# Fitting a nanobody to a helical face of mixed chemistry

A binder for this site on a four helix bundle protein from Clostridium has to reconcile different kinds of chemistry. The helices display acidic side chains, lysines and hydrophobic groups close together. Covering the hydrophobic groups can pay, but burying a neighbouring charge without a partner is costly.

The target: MSKSILIEKSYQFSLDIVSLYYNMINNNEYTISKQILKSGTSIGANVREANFAESKADFIHKIKIAQKECSETIYWLDIIKDSNRMDYEVKKLHIDSLIIMKILCNTIKSIKLNKNSLP

The starting nanobody: QVQLVESGGGLVQAGDSLTLSCAASGRTSRLRTMGWFRQHPGKEREFVASIMLGIDITYYADSVKGRFTISRDDVKNMVYLQMNSLKPEDTAVYYCAASRFFSEGREPSEYRYWGQGTQVTVSS

Co-folded model of the target and the binder:
């Protein structure tokens, strides 16, 4: 798996989350918008920190934090979509968040497979 | 809001195969992780397998890797556990569990919704 694909997608996702945030505050939503901004941009931040990991275990730890933030972001996107009081276009963000979660999960599985593989 | 019903349990012989089914009903559109746990008499529930719905990433306990397969059918709103090469040690009550969050799903505390369980007995 190319590390540049995960970095690129999570960075673009962060930019798209920022755009949603400003749309939400322009419509006087200040609570959920803050939560999704924090969790949504943290995915890419942790992915970038993983590039500087000092060990295999440290790298896995950073990617697991990104998974947690991605899981929380998907939850907030679900809340926004299901709420009768919020009408925001989140379809692309949902699709992208699922793609990113799949890449994160497969990254950890790939590293653990190397640990269990015979030289 | 979510009900889980297991089926497919029963008595089989060592080496046999068995498929467990978990039917989810209620507000299921936001379920993100489903899993199977089992409980031996007098023991705590232990992790068997889990699946992240929608992206189909799966996880297994070491004791069942290569023998068990978790899968889903979104149309029928079903999750399955295919159990091959069954051993007497697989004898337990099997529980289906579900969560609204994506996770590896290895700990019971990660799941809000639980089925009532189905008995699997493997005789030698």
């Amino acid at each position: 798996m190319s590390k540049s694909i995960l970095i690129e997608k999570s960075y673009q996702f962060s930019l798209d989350i920022v755009s949603l945030y400003y749309n939400m505050i322009n419509n006087n939503e200040y609570t959920i918008s803050k939560q999704i901004l924090k969790s949504g941009t943290s995915i890419g931040a942790n992915v970038r920190e993983a590039n500087f990991a000092e060990s295999k275990a440290d790298f896995i730890h950073k990617i697991k934090i990104a998974q947690k933030e991605c899981s929380e972001t998907i939850y907030w996107l679900d809340i926004i979509k299901d709420s009768n009081r919020m009408d925001y276009e989140v379809k692309k963000l949902h699709i992208d968040s699922l793609i990113i979660m799949k890449i994160l999960c497969n990254t950890i599985k790939s590293i653990k497979l190397n640990k269990n593989s015979l030289p | 809001q979510v009900q889980l019903v297991e089926s497919g349990g029963g008595l089989v012989q060592a080496g046999d195969s068995l498929t467990l089914s978990c039917a989810a009903s209620g507000r299921t559109s936001r379920l993100r992780t489903m899993g199977w746990f089992r409980q031996h008499p007098g023991k705590e529930r232990e992790f068997v397998a889990s699946i992240m719905l929608g992206i189909d990433i799966t996880y297994y306990a070491d004791s069942v890797k290569g023998r068990f397969t978790i899968s889903r059918d979104d149309v029928k709103n079903m999750v399955y556990l295919q159990m091959n090469s069954l051993k007497p040690e697989d004898t337990a009550v099997y529980y289906c569990a579900a969560s609204r969050f994506f996770s590896e799903g290895r700990e019971p505390s990660e799941y809000r919704y639980w089925g009532q369980g189905t008995q699997v007995t493997v005789s030698s």

Residues are numbered sequentially along each chain, not by an antibody scheme, and mutations are always in the nanobody. Every structure and outcome here comes from computation, with nothing measured in a lab. Each mutant is built on the running best, initially the starting nanobody, and compared with it.

## Mutant 1: CDR1 and CDR3

Q: What happens when Arg32 goes to Asp and Phe102 to Asn?

A: The mutant is far less likely to bind, by the model, which cannot place it reliably. Arg32 forms a salt bridge with the target's Asp78, while Phe102 rests against the target's Ile74, Leu98 and Met101. Like-charge repulsion and lost hydrophobic cover could each be responsible.

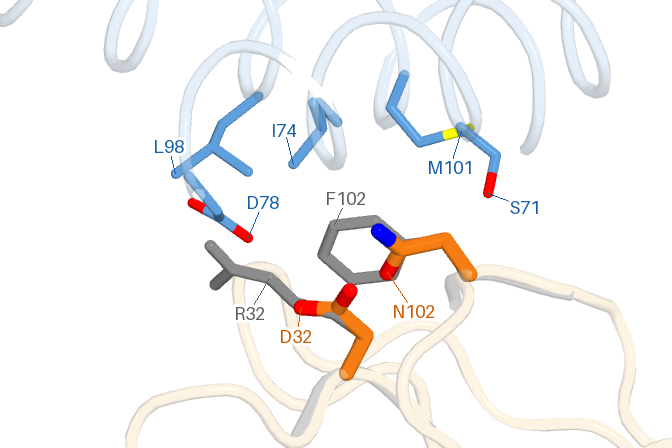
Arg32 to Asp and Phe102 to Asn overlaid on the earlier pose, with old side chains gray, new ones orange, and target residues including Ile74, Asp78 and Leu98 blue. The close-ups each come from a single predicted structure, whose polar contacts are dashed; the description keeps to bonds found in a majority of the models.

## Mutant 2: Arginines in CDR3

Q: How does the design take Phe102 to Arg with Glu104 to Arg?

A: Binding becomes far less likely, by the model, and no dependable complex emerges. Arg102 would bring charge to the hydrophobic patch under Phe102. Glu104 only grazes the target's Lys64 and Lys112, but an arginine there might repel them.

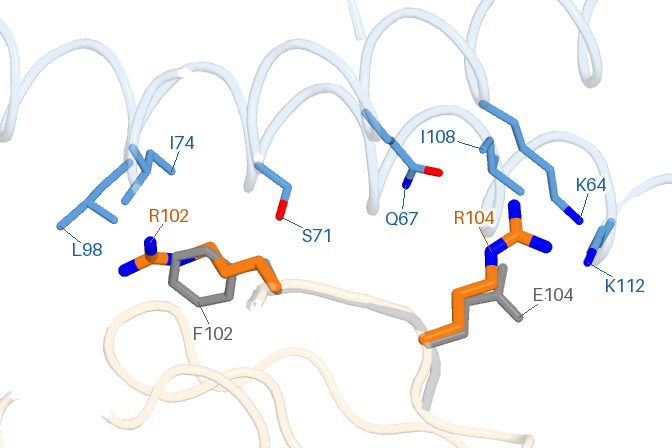
Phe102 to Arg and Glu104 to Arg overlaid on the earlier pose, with the target's Lys64, Ile74, Leu98 and Lys112.

## Mutant 3: A ring in CDR2

Q: What does Ile55 to Tyr do?

A: It leaves the nanobody far less likely to bind, by the model. Ile55 nestles among the target's Leu98, Met101 and Lys102, whose long stem offers a nonpolar surface. With tyrosine the placement is uncertain, suggesting that this spot poorly accommodates a large, flat ring.

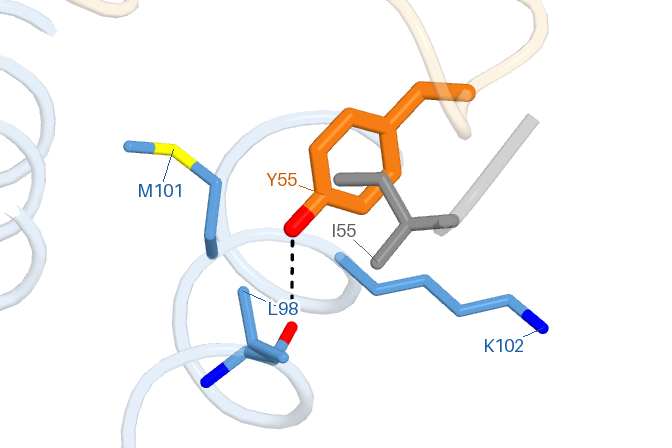
Ile55 to Tyr beside the target's Leu98, Met101 and Lys102.

## Mutant 4: A neutral side chain in CDR1

Q: Does Arg30 to Gln make a difference?

A: The mutant is about as likely to bind, by the model, and is not kept. Arg30 forms salt bridges with the target's Asp78 and Asp82 but sits near its positive Lys81. Glutamine instead hydrogen bonds to Asp82, and Phe102 loses a backbone hydrogen bond to the target's Ser71. Relief from repulsion may offset the losses.

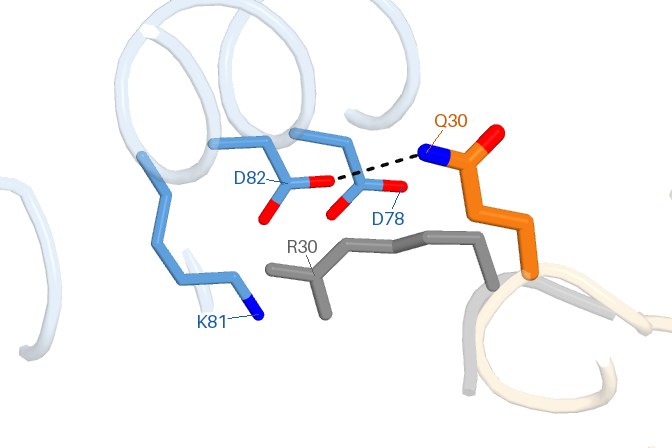
Arg30 to Gln with the target's Asp78, Lys81 and Asp82.

## Mutant 5: Alanines in CDR3

Q: What comes of Pro108 to Ala plus Glu110 to Ala?

A: By the model, the chance of binding is essentially unchanged, so the running best stands. Neither position has a lasting contact with the target before or after, which probably explains the tolerance.

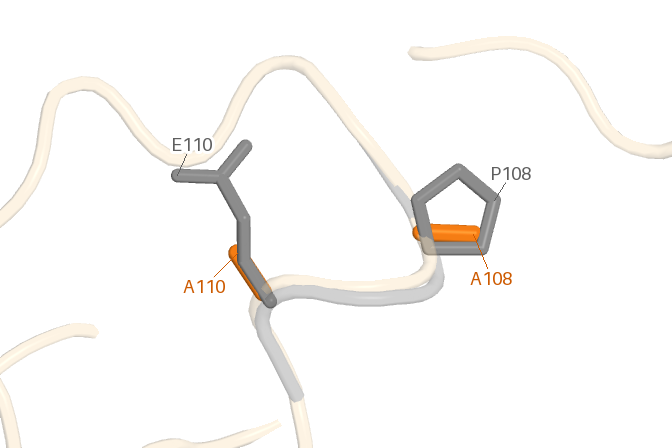
Pro108 to Ala and Glu110 to Ala, with no target residue near enough to draw.

## Mutant 6: CDR1 and CDR3

Q: How does Arg32 to Tyr with Ser103 to Leu fare?

A: It is more likely to bind, by the model, and becomes the running best. Position 32 gives up its salt bridge, but tyrosine lies against the target's Ile74 and Asp78 and hydrogen bonds to its Asp78 and His94. A ring with a polar tip seems suited to this border between hydrophobic and charged surface. Position 103 has no steady contact before or after, though Leu103 may still contribute.

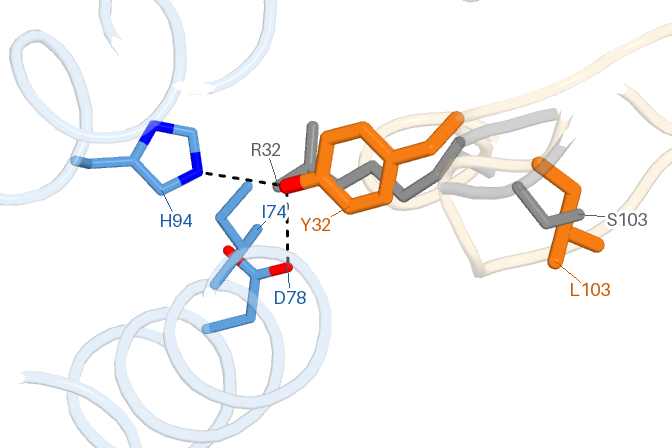
Arg32 to Tyr and Ser103 to Leu, with the target's Ile74, Asp78 and His94.

## Mutant 7: CDR1 and CDR3

Q: What if Tyr32 goes back to Arg while Phe102 goes to Trp?

A: The model rates this mutant far less likely to bind and finds no trustworthy placement. Tyr32's contacts with the target's Ile74 and His94 are given up, and tryptophan may crowd the patch under Phe102. The starting design docks with Arg32, which casts suspicion on tryptophan without isolating it.

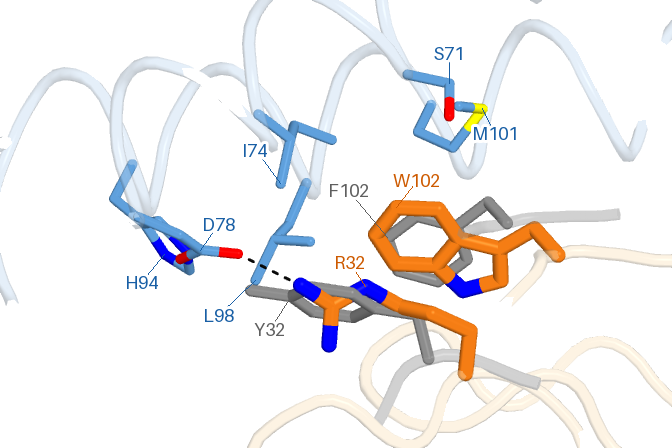
Tyr32 to Arg and Phe102 to Trp, with the target's Ile74, Asp78, His94, Leu98 and Met101.

## Mutant 8: CDR1 and CDR2

Q: What is the effect of Tyr32 to Trp and Met52 to Lys?

A: The pair is far less likely to bind, by the model, and its position on the target is unresolved. Tryptophan lacks the hydroxyl that Tyr32 offers the target's Asp78 and His94. Lysine puts a charge where Met52 touches the target's Cys105. Either could be costly.

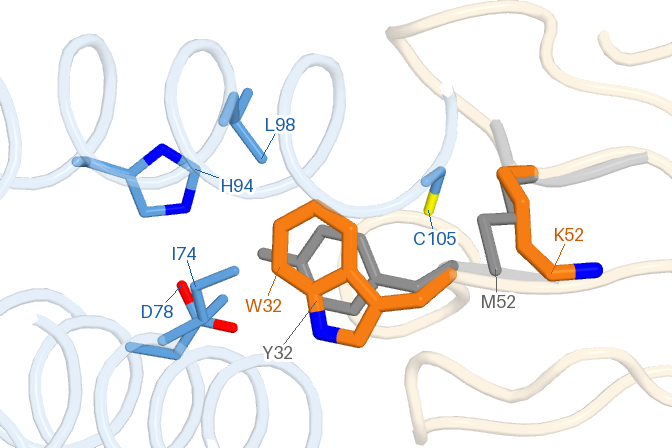
Tyr32 to Trp and Met52 to Lys overlaid on the earlier pose, with the target's Asp78, His94 and Cys105.

## Mutant 9: Small trims in CDR1 and CDR2

Q: How do Tyr32 to Phe and Ile55 to Val play out?

A: Together they make binding far less likely, by the model, with no reliable docking. Phenylalanine drops the hydroxyl that can hydrogen bond to the target's Asp78 and His94. Valine has one carbon fewer to set against the target's Leu98, Met101 and Lys102. At least one of these small features appears to matter greatly.

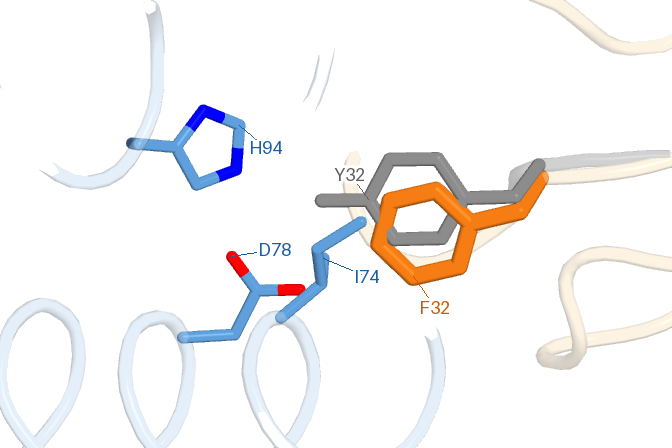
Tyr32 to Phe overlaid on the earlier pose, with the target's Ile74, Asp78 and His94.

## Mutant 10: A ring in CDR1

Q: What about Arg30 to Tyr?

A: This mutant is less likely to bind, by the model. The salt bridges to the target's Asp78 and Asp82 disappear, and tyrosine merely brushes its Ile79 and Asp82. Since glutamine is tolerated, the position may need a polar contact with these acids more than a charge.

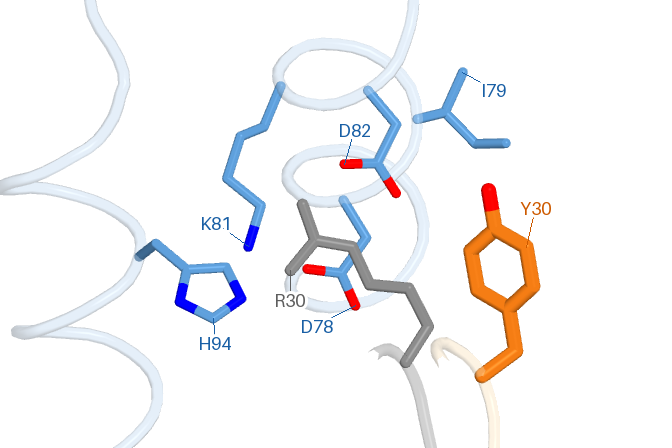
Arg30 to Tyr with the target's Asp78, Ile79 and Asp82.

## Mutant 11: Aliphatic side chains in CDR3

Q: What follows from Phe101 to Ile and Phe102 to Leu?

A: The result is more likely to bind, by the model, and takes over as the running best. Position 101 only skims the target's Ser71 either way. Leu102 keeps Phe102's contact with the target's Met101, lets go of its Ile74 and Leu98, and makes a backbone hydrogen bond to its Ser71. Smaller side chains may let the loop settle better, but neither mutation can be credited alone.

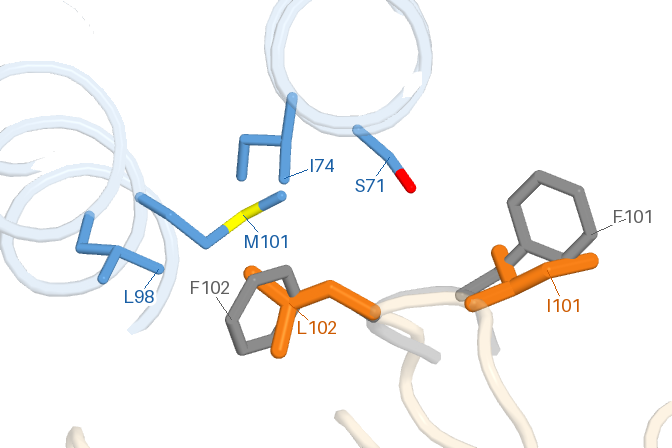
Phe101 to Ile and Phe102 to Leu, with the target's Ser71, Ile74, Leu98 and Met101.

## Mutant 12: Neighbours in CDR2

Q: How does the model judge Ile55 to Leu with Thr58 to Ile?

A: It finds the mutant far less likely to bind. Leu55 still meets the target's Leu98, Met101 and Lys102, and position 58 keeps its backbone hydrogen bond to the target's Lys109. The nanobody's Ile57 does lose touch with the target's Lys102, hinting at a shifted loop, but the contacts hardly explain so large a drop.

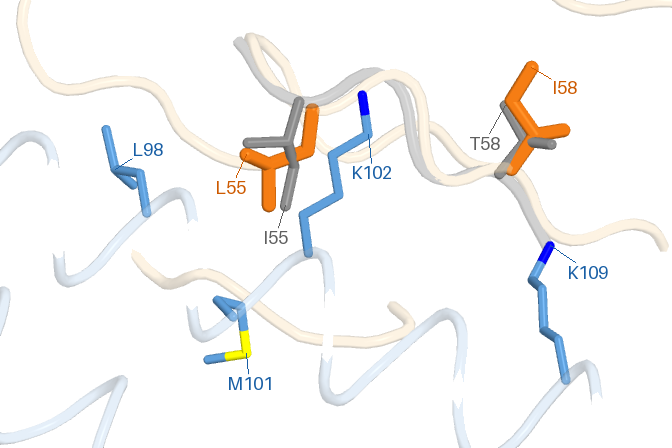
Ile55 to Leu and Thr58 to Ile, with the target's Leu98, Met101, Lys102 and Lys109.

## Mutant 13: An acid in CDR3

Q: Does Gly105 to Glu change anything?

A: The mutant is more likely to bind, by the model, and is the new running best. Neither glycine nor glutamate holds a steady contact with the target. Elsewhere, Leu103 comes to rest on the target's Gln67 and Ser71, and Ile55 gains a backbone hydrogen bond to the target's Lys102, while Glu104 loses a salt bridge to the target's Lys64. Replacing flexible glycine may favor a loop shape that fits better.

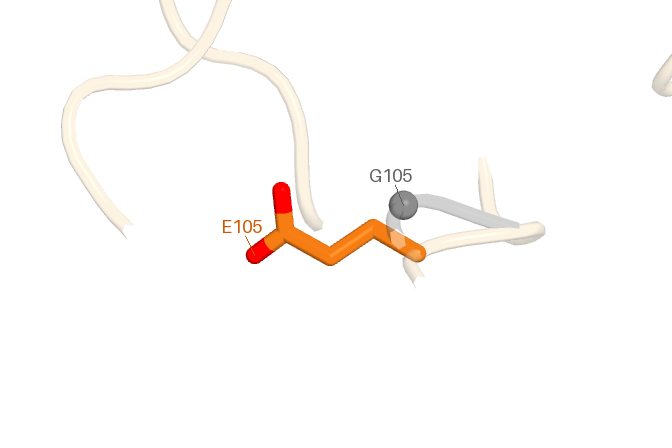
Gly105 to Glu, with no target residue close enough to show.

## Mutant 14: Tyrosines in CDR1 and CDR2

Q: What happens with Tyr32 to Leu and Tyr59 to Ile?

A: Binding is far less likely, by the model, which settles on no convincing arrangement. Leucine cannot make Tyr32's hydrogen bonds to the target's Asp78 and His94. Isoleucine also removes the ring that Tyr59 lays along the target's Lys109, so the cause may be shared.

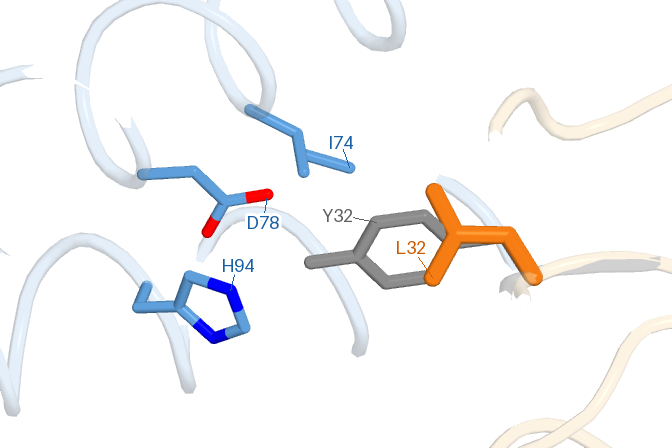
Tyr32 to Leu overlaid on the earlier pose, with the target's Ile74, Asp78 and His94.

## Mutant 15: Rings in CDR1 and CDR3

Q: Where do Tyr32 to His and Leu102 to Phe lead?

A: They give a nanobody far less likely to bind, by the model. His32 hydrogen bonds to the target's Asp78 but misses its Ile74 and His94. Phe102 again covers the target's Ile74, Leu98 and Met101, yet the contacts that Leu103 and Ile55 gained in mutant 13 vanish. Earlier designs tolerate Phe102, so the shorter histidine is a plausible, unproven cause.

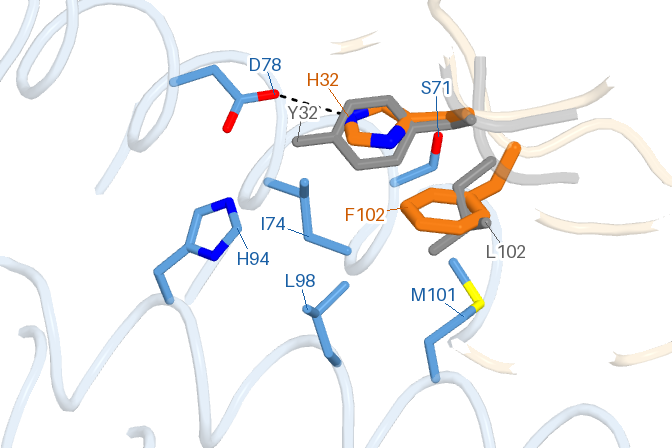
Tyr32 to His and Leu102 to Phe, with the target's Ile74, Asp78, His94, Leu98 and Met101.

## Mutant 16: Neighbours in CDR2

Q: What does Ile55 to Tyr do alongside Thr58 to Ile?

A: By the model, the mutant is far less likely to bind, and its docking is uncertain. Ile55's fit against the target's Leu98, Met101 and Lys102 is at stake, as is Thr58's backbone bond to the target's Lys109. Tyr55 alone has a similar effect in mutant 3, so it may suffice here.

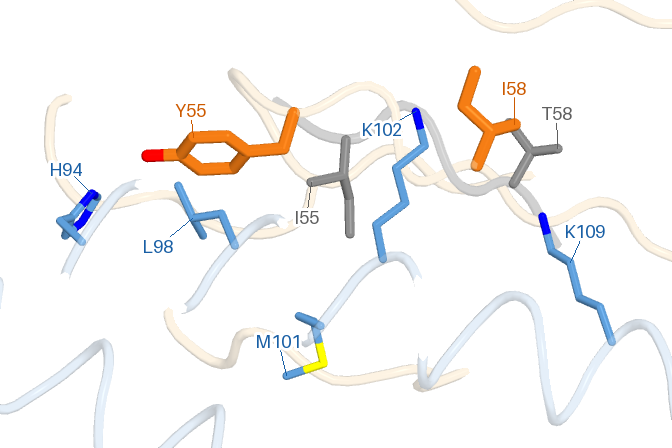
Ile55 to Tyr and Thr58 to Ile, with the target's Leu98, Met101, Lys102 and Lys109.

## Mutant 17: A nonpolar ring in CDR2

Q: How does Ile55 to Phe compare?

A: It is far less likely to bind, by the model. Phe55 touches the target's Leu98 and Lys102 but loses its Met101 and the backbone hydrogen bond to Lys102. The nanobody's Arg30 also ends up near the target's like-charged Lys81. Taken with the tyrosine result, this suggests that shape matters here beyond hydrophobicity.

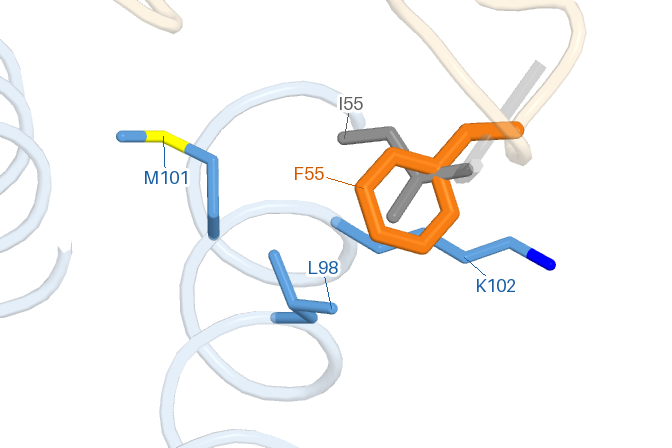
Ile55 to Phe with the target's Leu98, Met101 and Lys102.

## Mutant 18: An isomer in CDR3

Q: What does Leu102 to Ile bring?

A: The mutant is about equally likely to bind, by the model, so Leu102 stays. Isoleucine retains the contact with the target's Met101 and adds one with its Ser71. Either branching pattern seems to fit.

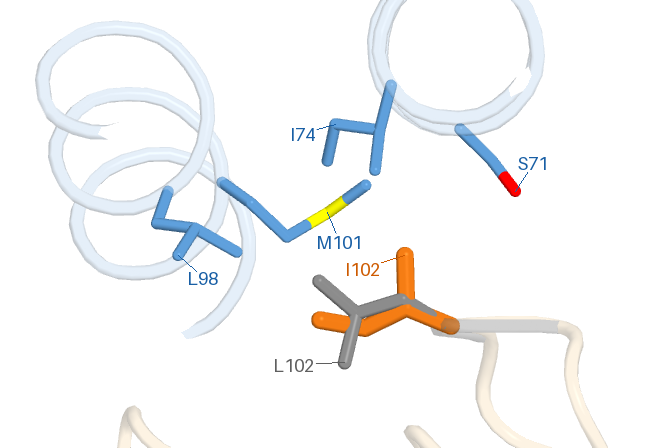
Leu102 to Ile with the target's Ser71, Ile74, Leu98 and Met101.

## What this target wants

The overall best is mutant 13, which carries Arg32 to Tyr, Phe101 to Ile, Phe102 to Leu, Ser103 to Leu and Gly105 to Glu. By the model, it is far more likely to bind than the starting nanobody, and its interface is predicted with confidence.

The final sequence: QVQLVESGGGLVQAGDSLTLSCAASGRTSRLYTMGWFRQHPGKEREFVASIMLGIDITYYADSVKGRFTISRDDVKNMVYLQMNSLKPEDTAVYYCAASRILLEEREPSEYRYWGQGTQVTVSS

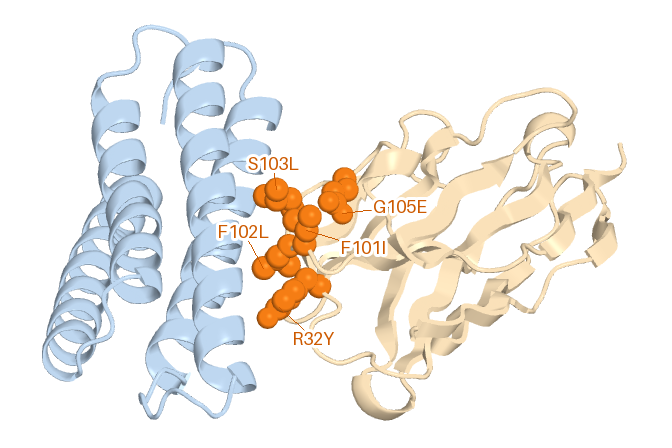
The final complex, with the target pale blue, the nanobody pale orange and the side chains that differ from the start as orange spheres.

In CDR1, the predictions favor tyrosine at 32, covering the target's Ile74 and hydrogen bonding to its Asp78 and His94. Position 30 suits arginine or glutamine, able to reach the target's Asp82.

In CDR2, they favor isoleucine at 55, against the target's Leu98, Met101 and Lys102. Met52 and Ile57 cover the target's Cys105, while Thr58's backbone and Tyr59 engage its Lys109, though none of these is tested alone.

In CDR3, they favor leucine or isoleucine at 102 beside the target's Met101, in a loop that includes Ile101. Glu105 appears to act indirectly, helping Leu103 lie against the target's Gln67, Lys68 and Ser71.

The predictions argue most directly against aromatic rings at 55 and tyrosine at 30. From paired mutations only, they also discourage replacing Tyr32, or putting a polar, charged or very bulky side chain at 102.